The surface our binder covers is a patchwork: a loop rich in serine and glycine, a stretch carrying an exposed phenylalanine beside an arginine, and a helical patch of methionine, tyrosine and another arginine. It belongs to the cellobiose-specific IIB component of the phosphotransferase system (PTS) from Bacillota.

Here is the target: MVRIIVCCSQGMSSSALMQKMRSYITNAGVDAEVKAATTSQIMSAEMDFDIVMLGPQIRFEKKKLQAAFPDKVIEVIPMQSYGRLDGEGVVKFGLRLLEEKKG

And here is our starting design, an 85-residue minibinder with three helices: SEEEDIRIARQIIAEAPNIRDAIDRLEEAFDIAQDAIEELYDMIDSGKLSREDERDAREVIREFKALGDVLEEFIFQLLAIEDAQ

Structure prediction before any mutation:
Amino acid sequence: MVRIIVCCSQGMSSSALMQKMRSYITNAGVDAEVKAATTSQIMSAEMDFDIVMLGPQIRFEKKKLQAAFPDKVIEVIPMQSYGRLDGEGVVKFGLRLLEEKKG
Amino acid sequence: SEEEDIRIARQIIAEAPNIRDAIDRLEEAFDIAQDAIEELYDMIDSGKLSREDERDAREVIREFKALGDVLEEFIFQLLAIEDAQ
């Protein structure tokens, strides 16, 4: 099971995207789950994850997270996917990044 | 950039099955941009961001504002087309 964290500022903007991501995962039978977390929760909590996907509004957090988790995939959601609420595109992007890491 | 923002708006329109749906999707994207701007101002106003992070946050605000302006222009254009039908 792929464990995806969507990292956001706790605002409403990311919840709609996550709903679309979960809908795609369910409908397509993808073996993945999506959870929300702040950077503080990721840094302080013992969370189990394969990839963190940052909302573009907090893209400046990428360096800090990558330094803390050098072996994990940390990536910013593209603005075009975020603004369009393209849940399928975001899930596929995350899965592609994980596959490229294995290669 | 303004070119990338225009491409986002055009892709939303191209993916929509009709003009009313295109307007609805553009309005949704506009609301997302405004919500992100509000979240960024809340973070800045909290006083918890470093000077460097506040500078980056203000840059992101400018980017979302630019996207919002482009989206709003397309919304007005499509509303005018719909009203003429």

Each variant is built on the best design so far, the template, and compared with it. Every structure and outcome you'll meet is a computed view of the interface, and none is a laboratory measurement.

## Variant 1: A36S

The thing to know about A36S is that it leaves the predicted interaction about the same. In the binder's second helix, alanine only grazes target Q57, while serine rests against it. Other contacts come and go, with no net benefit.

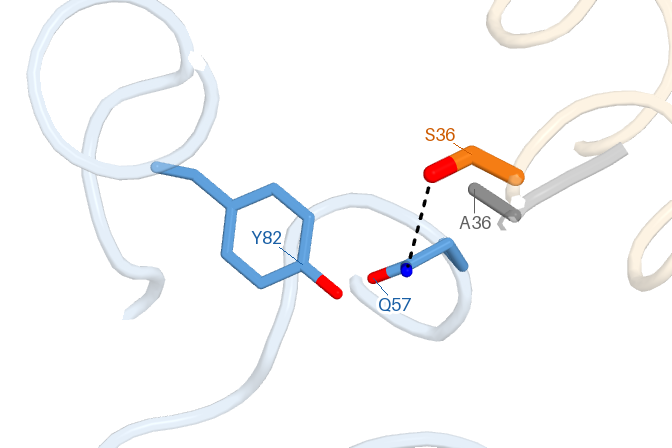
A36S beside target Q57 and Y82, with the old side chain gray, the new one orange and target residues blue. Throughout, dashed lines are the polar contacts of just the one model drawn; only those that persist from model to model count as bonds in the text.

## Variant 2: F64L+E72K

F64L+E72K is likely a major setback. Binder F64, in the third helix, nestles against target P56, Q57, M79 and Y82, whereas binder E72 has no steady partner. The variant can't be placed reliably on the target. Losing the aromatic ring is the natural suspect, though we can't separate the substitutions.

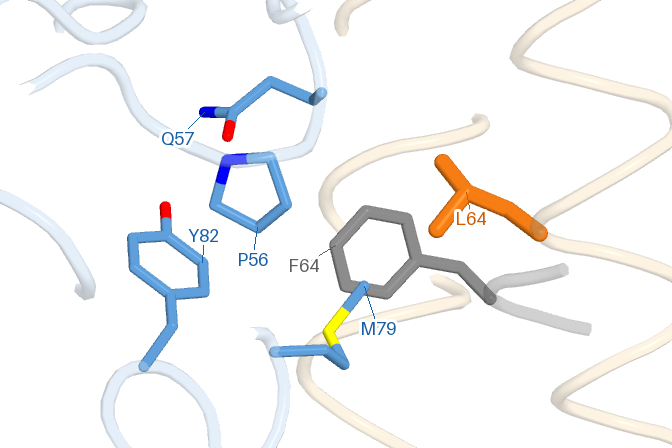
F64L among target P56, Q57, M79 and Y82.

## Variant 3: L40Y

L40Y likely disfavors complex formation, and strongly. This second-helix leucine lies against target Q57 and F60, and with tyrosine no convincing complex emerges. Perhaps the space suits a compact side chain better than a long, rigid ring.

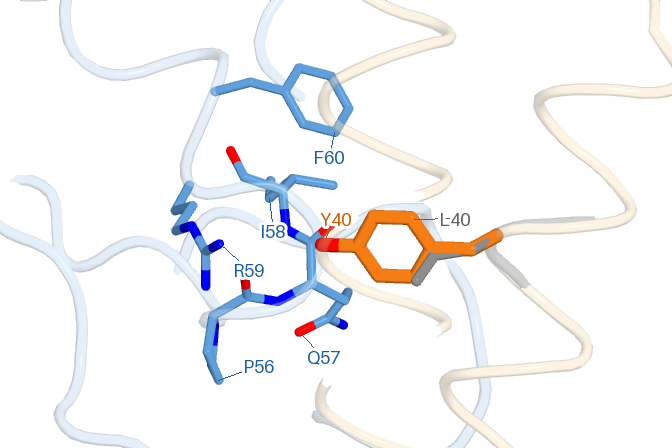
L40Y laid onto the template's pose, near target Q57, I58 and F60.

## Variant 4: I12Y+E39S

Once I12Y+E39S is in the sequence, predicted affinity is much lower. Binder I12, in the first helix, touches target R84. Binder E39, in the second, hydrogen-bonds to target S9, S13 and Q57 and to the backbone of M12 and S13. The variant's position is uncertain. Serine is probably too short to sustain that network, although the tyrosine may hurt too.

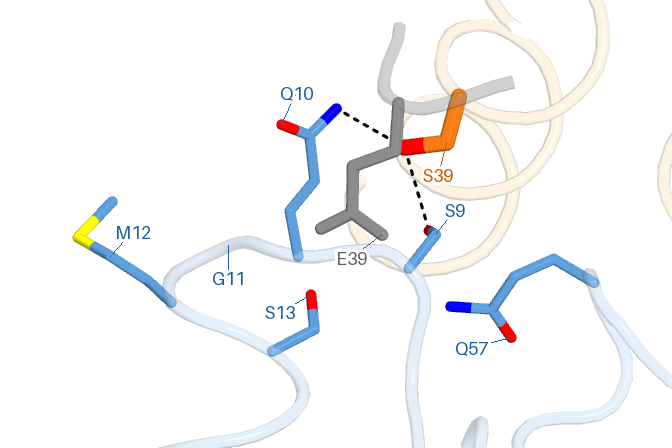
E39S beside the target loop from S9 to S13, and target Q57.

## Variant 5: E15K

What E15K does, basically, is reduce predicted binding. The first-helix glutamate forms a salt bridge with target R84. Lysine would turn attraction into repulsion, which may be why we get no dependable bound structure.

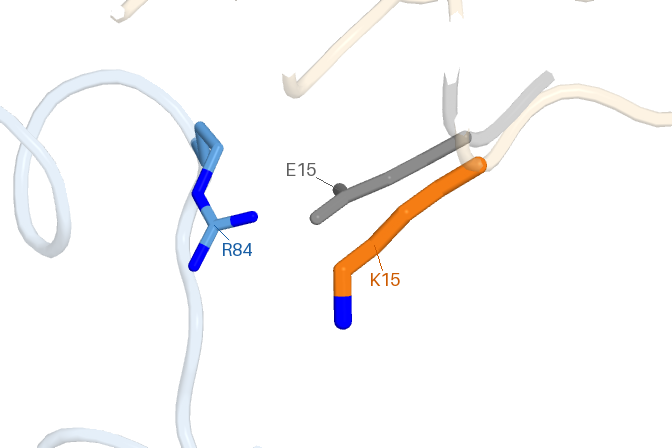
E15K beside target R84.

## Variant 6: D53T

With D53T, affinity will probably stay put. Aspartate and threonine both lean on target F60 from the binder's third helix, so that contact doesn't seem to need a charge. We keep the aspartate.

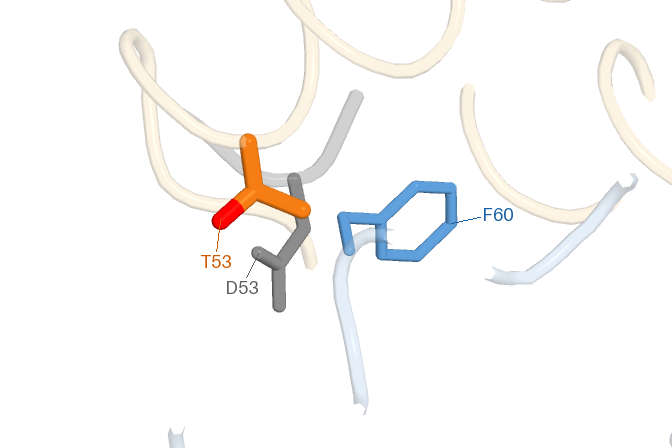
D53T beside target F60.

## Variant 7: F64W+L67N

The thing to know about F64W+L67N is that it greatly weakens the modelled interaction. In the template, binder F64 and L67, a helical turn apart, share target M79. The variant has no clear way to sit. Tryptophan may be too bulky, asparagine too polar, or both.

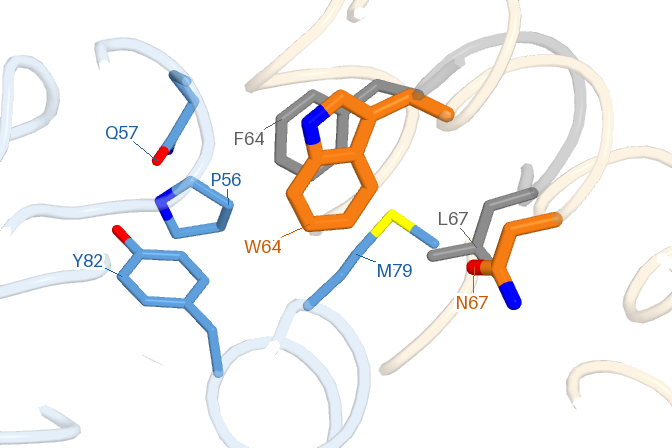
F64W+L67N with target P56, Q57, M79 and Y82.

## Variant 8: F64M

F64M is likely a setback. Here the phenylalanine changes alone, and that is enough to put the bound arrangement in doubt. Methionine is hydrophobic too, so I infer that the site around target P56 and Y82 prefers the shape of a flat ring.

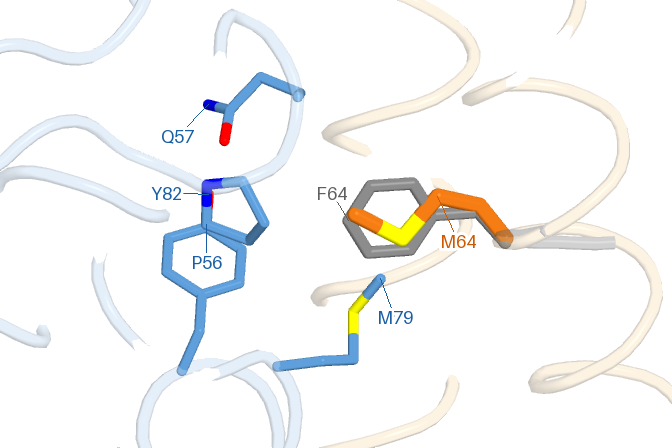
F64M among target P56, Q57, M79 and Y82.

## Variant 9: I32W+V60S

I32W+V60S likely disfavors complex formation. Binder I32, in the second helix, meets target Y82 and L85, while binder V60, in the third, meets target Q57 and R59. We have no trustworthy new contacts, so crowding by tryptophan and lost packing with serine both remain possible.

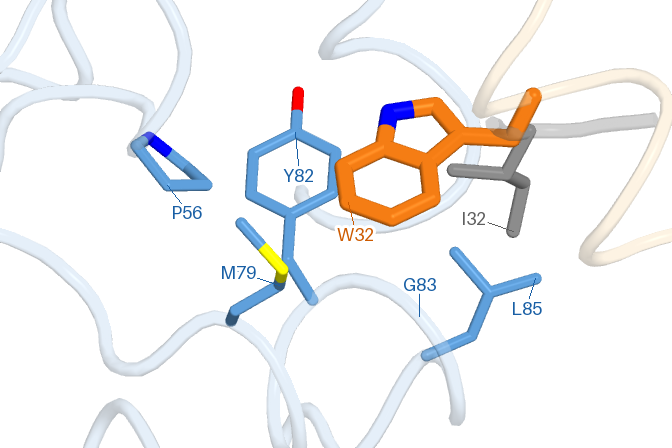
I32W near target M79, Y82, G83 and L85.

## Variant 10: I32Y+E59K

Once I32Y+E59K is in, expected affinity is far lower. Again a large ring replaces the isoleucine facing target Y82 and L85, and again the docking is unresolved. Crowding would fit both results. But binder E59, in the third helix, brushes target R59, and lysine could add repulsion there.

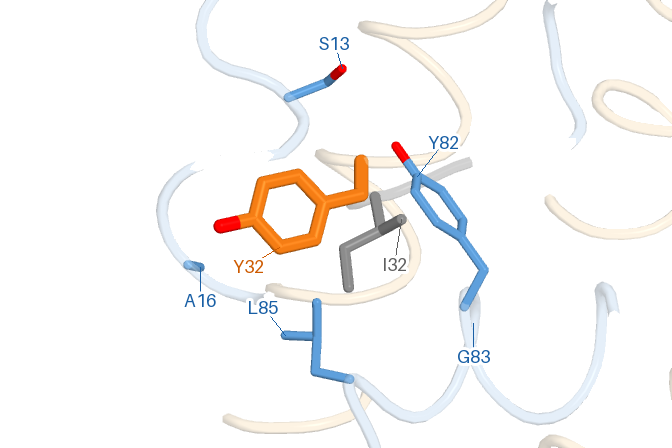
I32Y near target S13, A16, Y82 and L85.

## Variant 11: L40F

What L40F does is sharply reduce predicted binding. The leucine's contacts with target Q57 and F60 give way to an uncertain fit. Since phenylalanine fares like tyrosine, the trouble is probably the ring itself, with or without a hydroxyl.

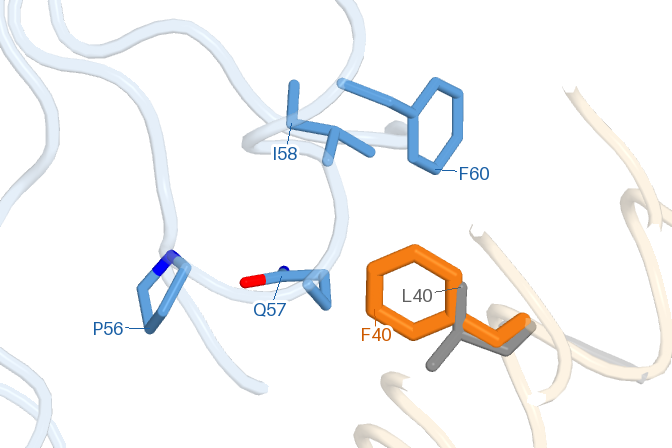
L40F laid onto the template's pose, near target P56, Q57, I58 and F60.

## Variant 12: D35E

With D35E, affinity will probably hold steady. The second-helix aspartate hardly reaches target S13. The longer glutamate touches target G11 and hydrogen-bonds to S13 and the backbone of M12 and S13. Meanwhile, binder E39 loses a hydrogen bond to target S13, so the acids may be competing for one loop. The template stands.

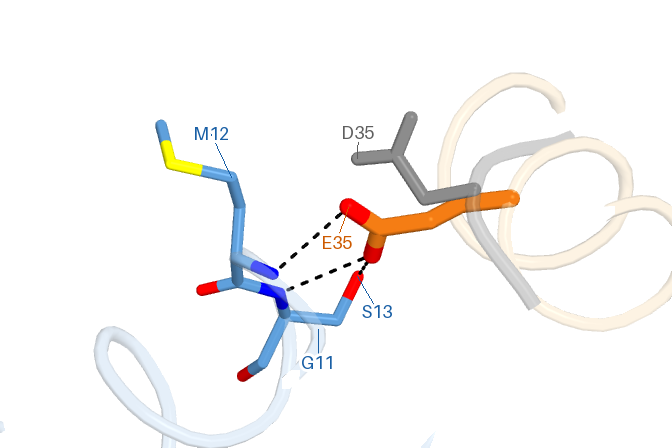
D35E beside target G11, M12 and S13.

## Variant 13: Q11E+L40M

The thing to know about Q11E+L40M is that it severely weakens the computed interaction. Binder Q11, in the first helix, rests on target R84, where an acid seems reasonable. Methionine may fit target Q57 and F60 less well than leucine, but without a credible complex we can't assign the blame.

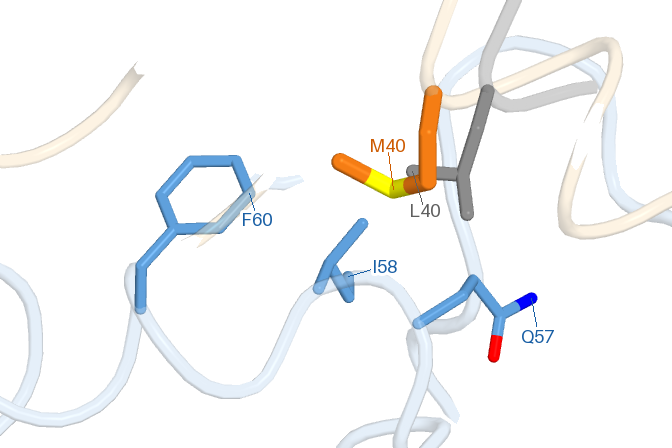
L40M near target Q57, I58 and F60.

## Variant 14: D56E+V60T

D56E+V60T is likely an improvement. Both sit in the binder's third helix. At position 56, glutamate keeps aspartate's contact with target F60 and reaches target R59 for a salt bridge. At position 60, threonine trades valine's packing against target Q57 and R59 for a hydrogen bond to that arginine. Giving it polar partners plausibly helps, though neither substitution is tested alone. This becomes our template.

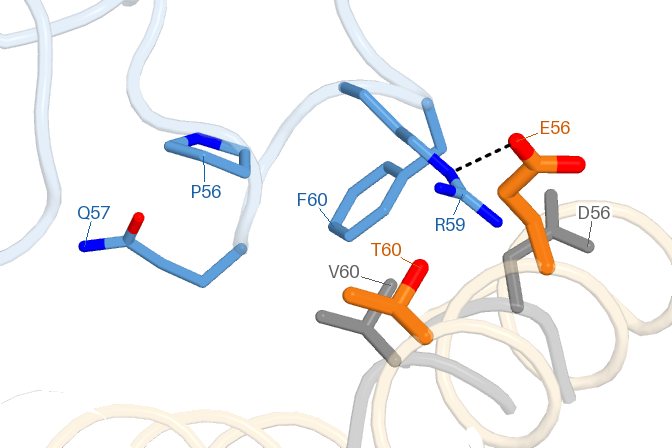
D56E+V60T with target P56, Q57, R59 and F60.

## Variant 15: Q11E+L40A

Q11E+L40A likely disfavors complex formation. The glutamate turns a packing contact with target R84 into a salt bridge, but alanine gives up leucine's hold on target Q57. That loss may outweigh the gain, which would fit a position that needs leucine's particular size and shape.

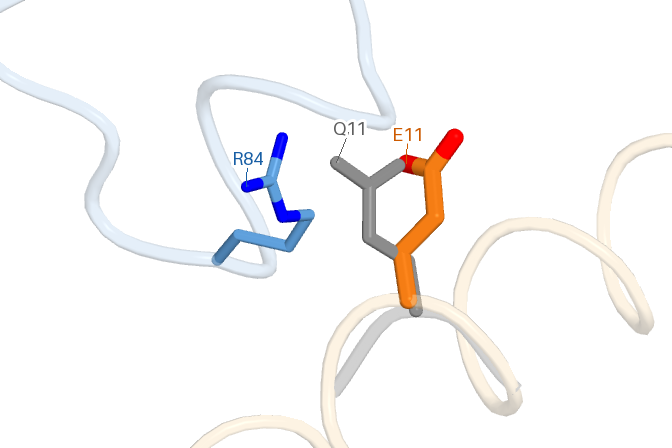
Q11E beside target R84.

## Variant 16: E39Q+F64E

Once E39Q+F64E is in, predicted affinity is much lower. Glutamine removes the charge from the binder's link to target S9 and Q57, while glutamate puts a charge where phenylalanine meets target P56, M79 and Y82. Either could explain why no well-defined complex appears.

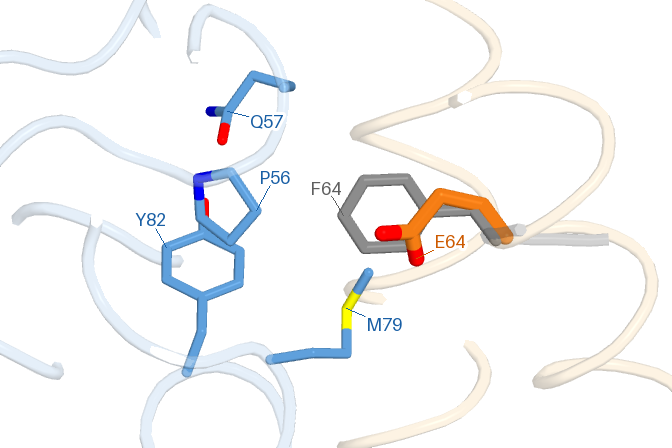
F64E laid onto the template's pose, among target P56, Q57, M79 and Y82.

## Variant 17: E15D+F64I

What E15D+F64I does, basically, is cut modelled binding steeply. Aspartate shortens the acid reaching for target R84, and isoleucine removes the ring beside target Y82. The new contacts can't be read with confidence, so either may contribute, even though charge and hydrophobicity are preserved.

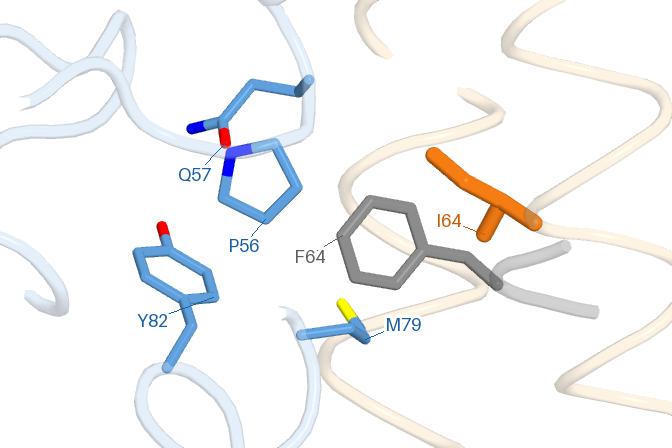
F64I among target P56, Q57, M79 and Y82.

## Variant 18: I32A

With I32A, affinity will probably increase a great deal. In the current template, isoleucine contacts target S13, Y82, G83 and L85, while alanine only skims S13 and L85. Nearby, binder E28 gains a salt bridge to target K20, and binder D35 settles against target M12 and S13. The third helix gives up some contacts: binder D53 with target K64, T60 with target R59, and L67 with target M79.

Those trades alone don't explain so large a gain. My inference is that a small side chain lets the second helix seat better, consistent with the setbacks involving tryptophan and tyrosine here. We carry I32A forward.

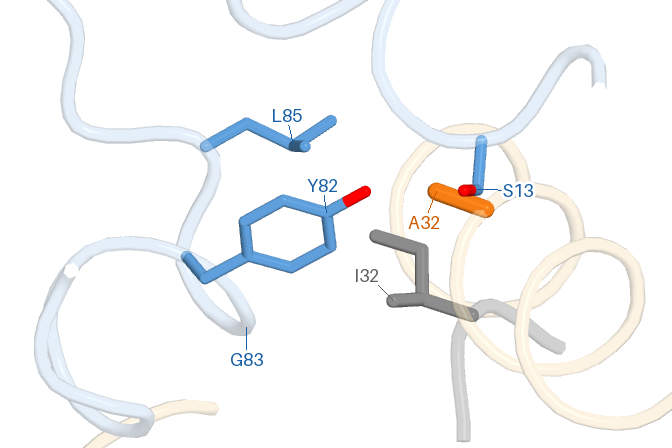
I32A near target S13, Y82, G83 and L85.

## Variant 19: N18S

The thing to know about N18S is that it leaves the predicted interaction essentially alone. This binder loop position makes no lasting target contact before or after. Around target R59, binder T60 regains its hydrogen bond and binder E56 loses its packing. We keep the asparagine.

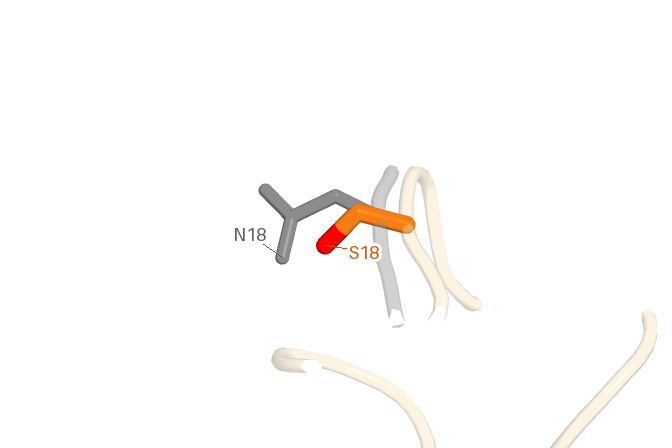
N18S, with no target residue close enough to draw.

## What this target wants

The best design is the start plus I32A+D56E+V60T, with a confidently modelled interface and far better predicted binding.

Here is its sequence: SEEEDIRIARQIIAEAPNIRDAIDRLEEAFDAAQDAIEELYDMIDSGKLSREDEREARETIREFKALGDVLEEFIFQLLAIEDAQ

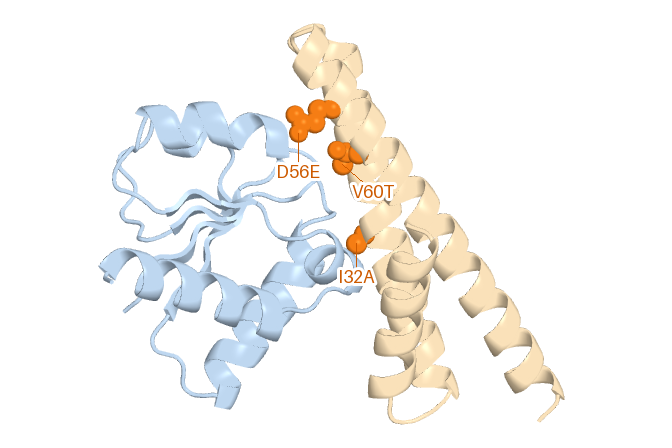
The final complex, with the target pale blue, the binder pale orange and the side chains of I32A+D56E+V60T as orange spheres.

So what do the predictions favor? At the center, they favor phenylalanine at binder position 64, against target P56, Q57, M79 and Y82, and leucine at 40, against target Q57. Glutamate at binder position 39 supplies the hydrogen bonds to the target's serine-rich loop, although it is never replaced on its own. Binder M43, L49, D53 and E56 cover target F60.

Around the edge, they favor acids facing the target's positive charges: binder E15 at target R84, E28 at target K20, and E56 and E63 at target R59, with E56 favored as a pair with binder T60. At binder position 32, they favor a small alanine.

They argue against aromatic rings at binder position 40, and probably at 32, against a positive charge opposite target R84, and against treating another hydrophobic side chain as a stand-in for binder F64. And they caution against simply adding contacts, because the largest predicted gain comes from making a side chain smaller.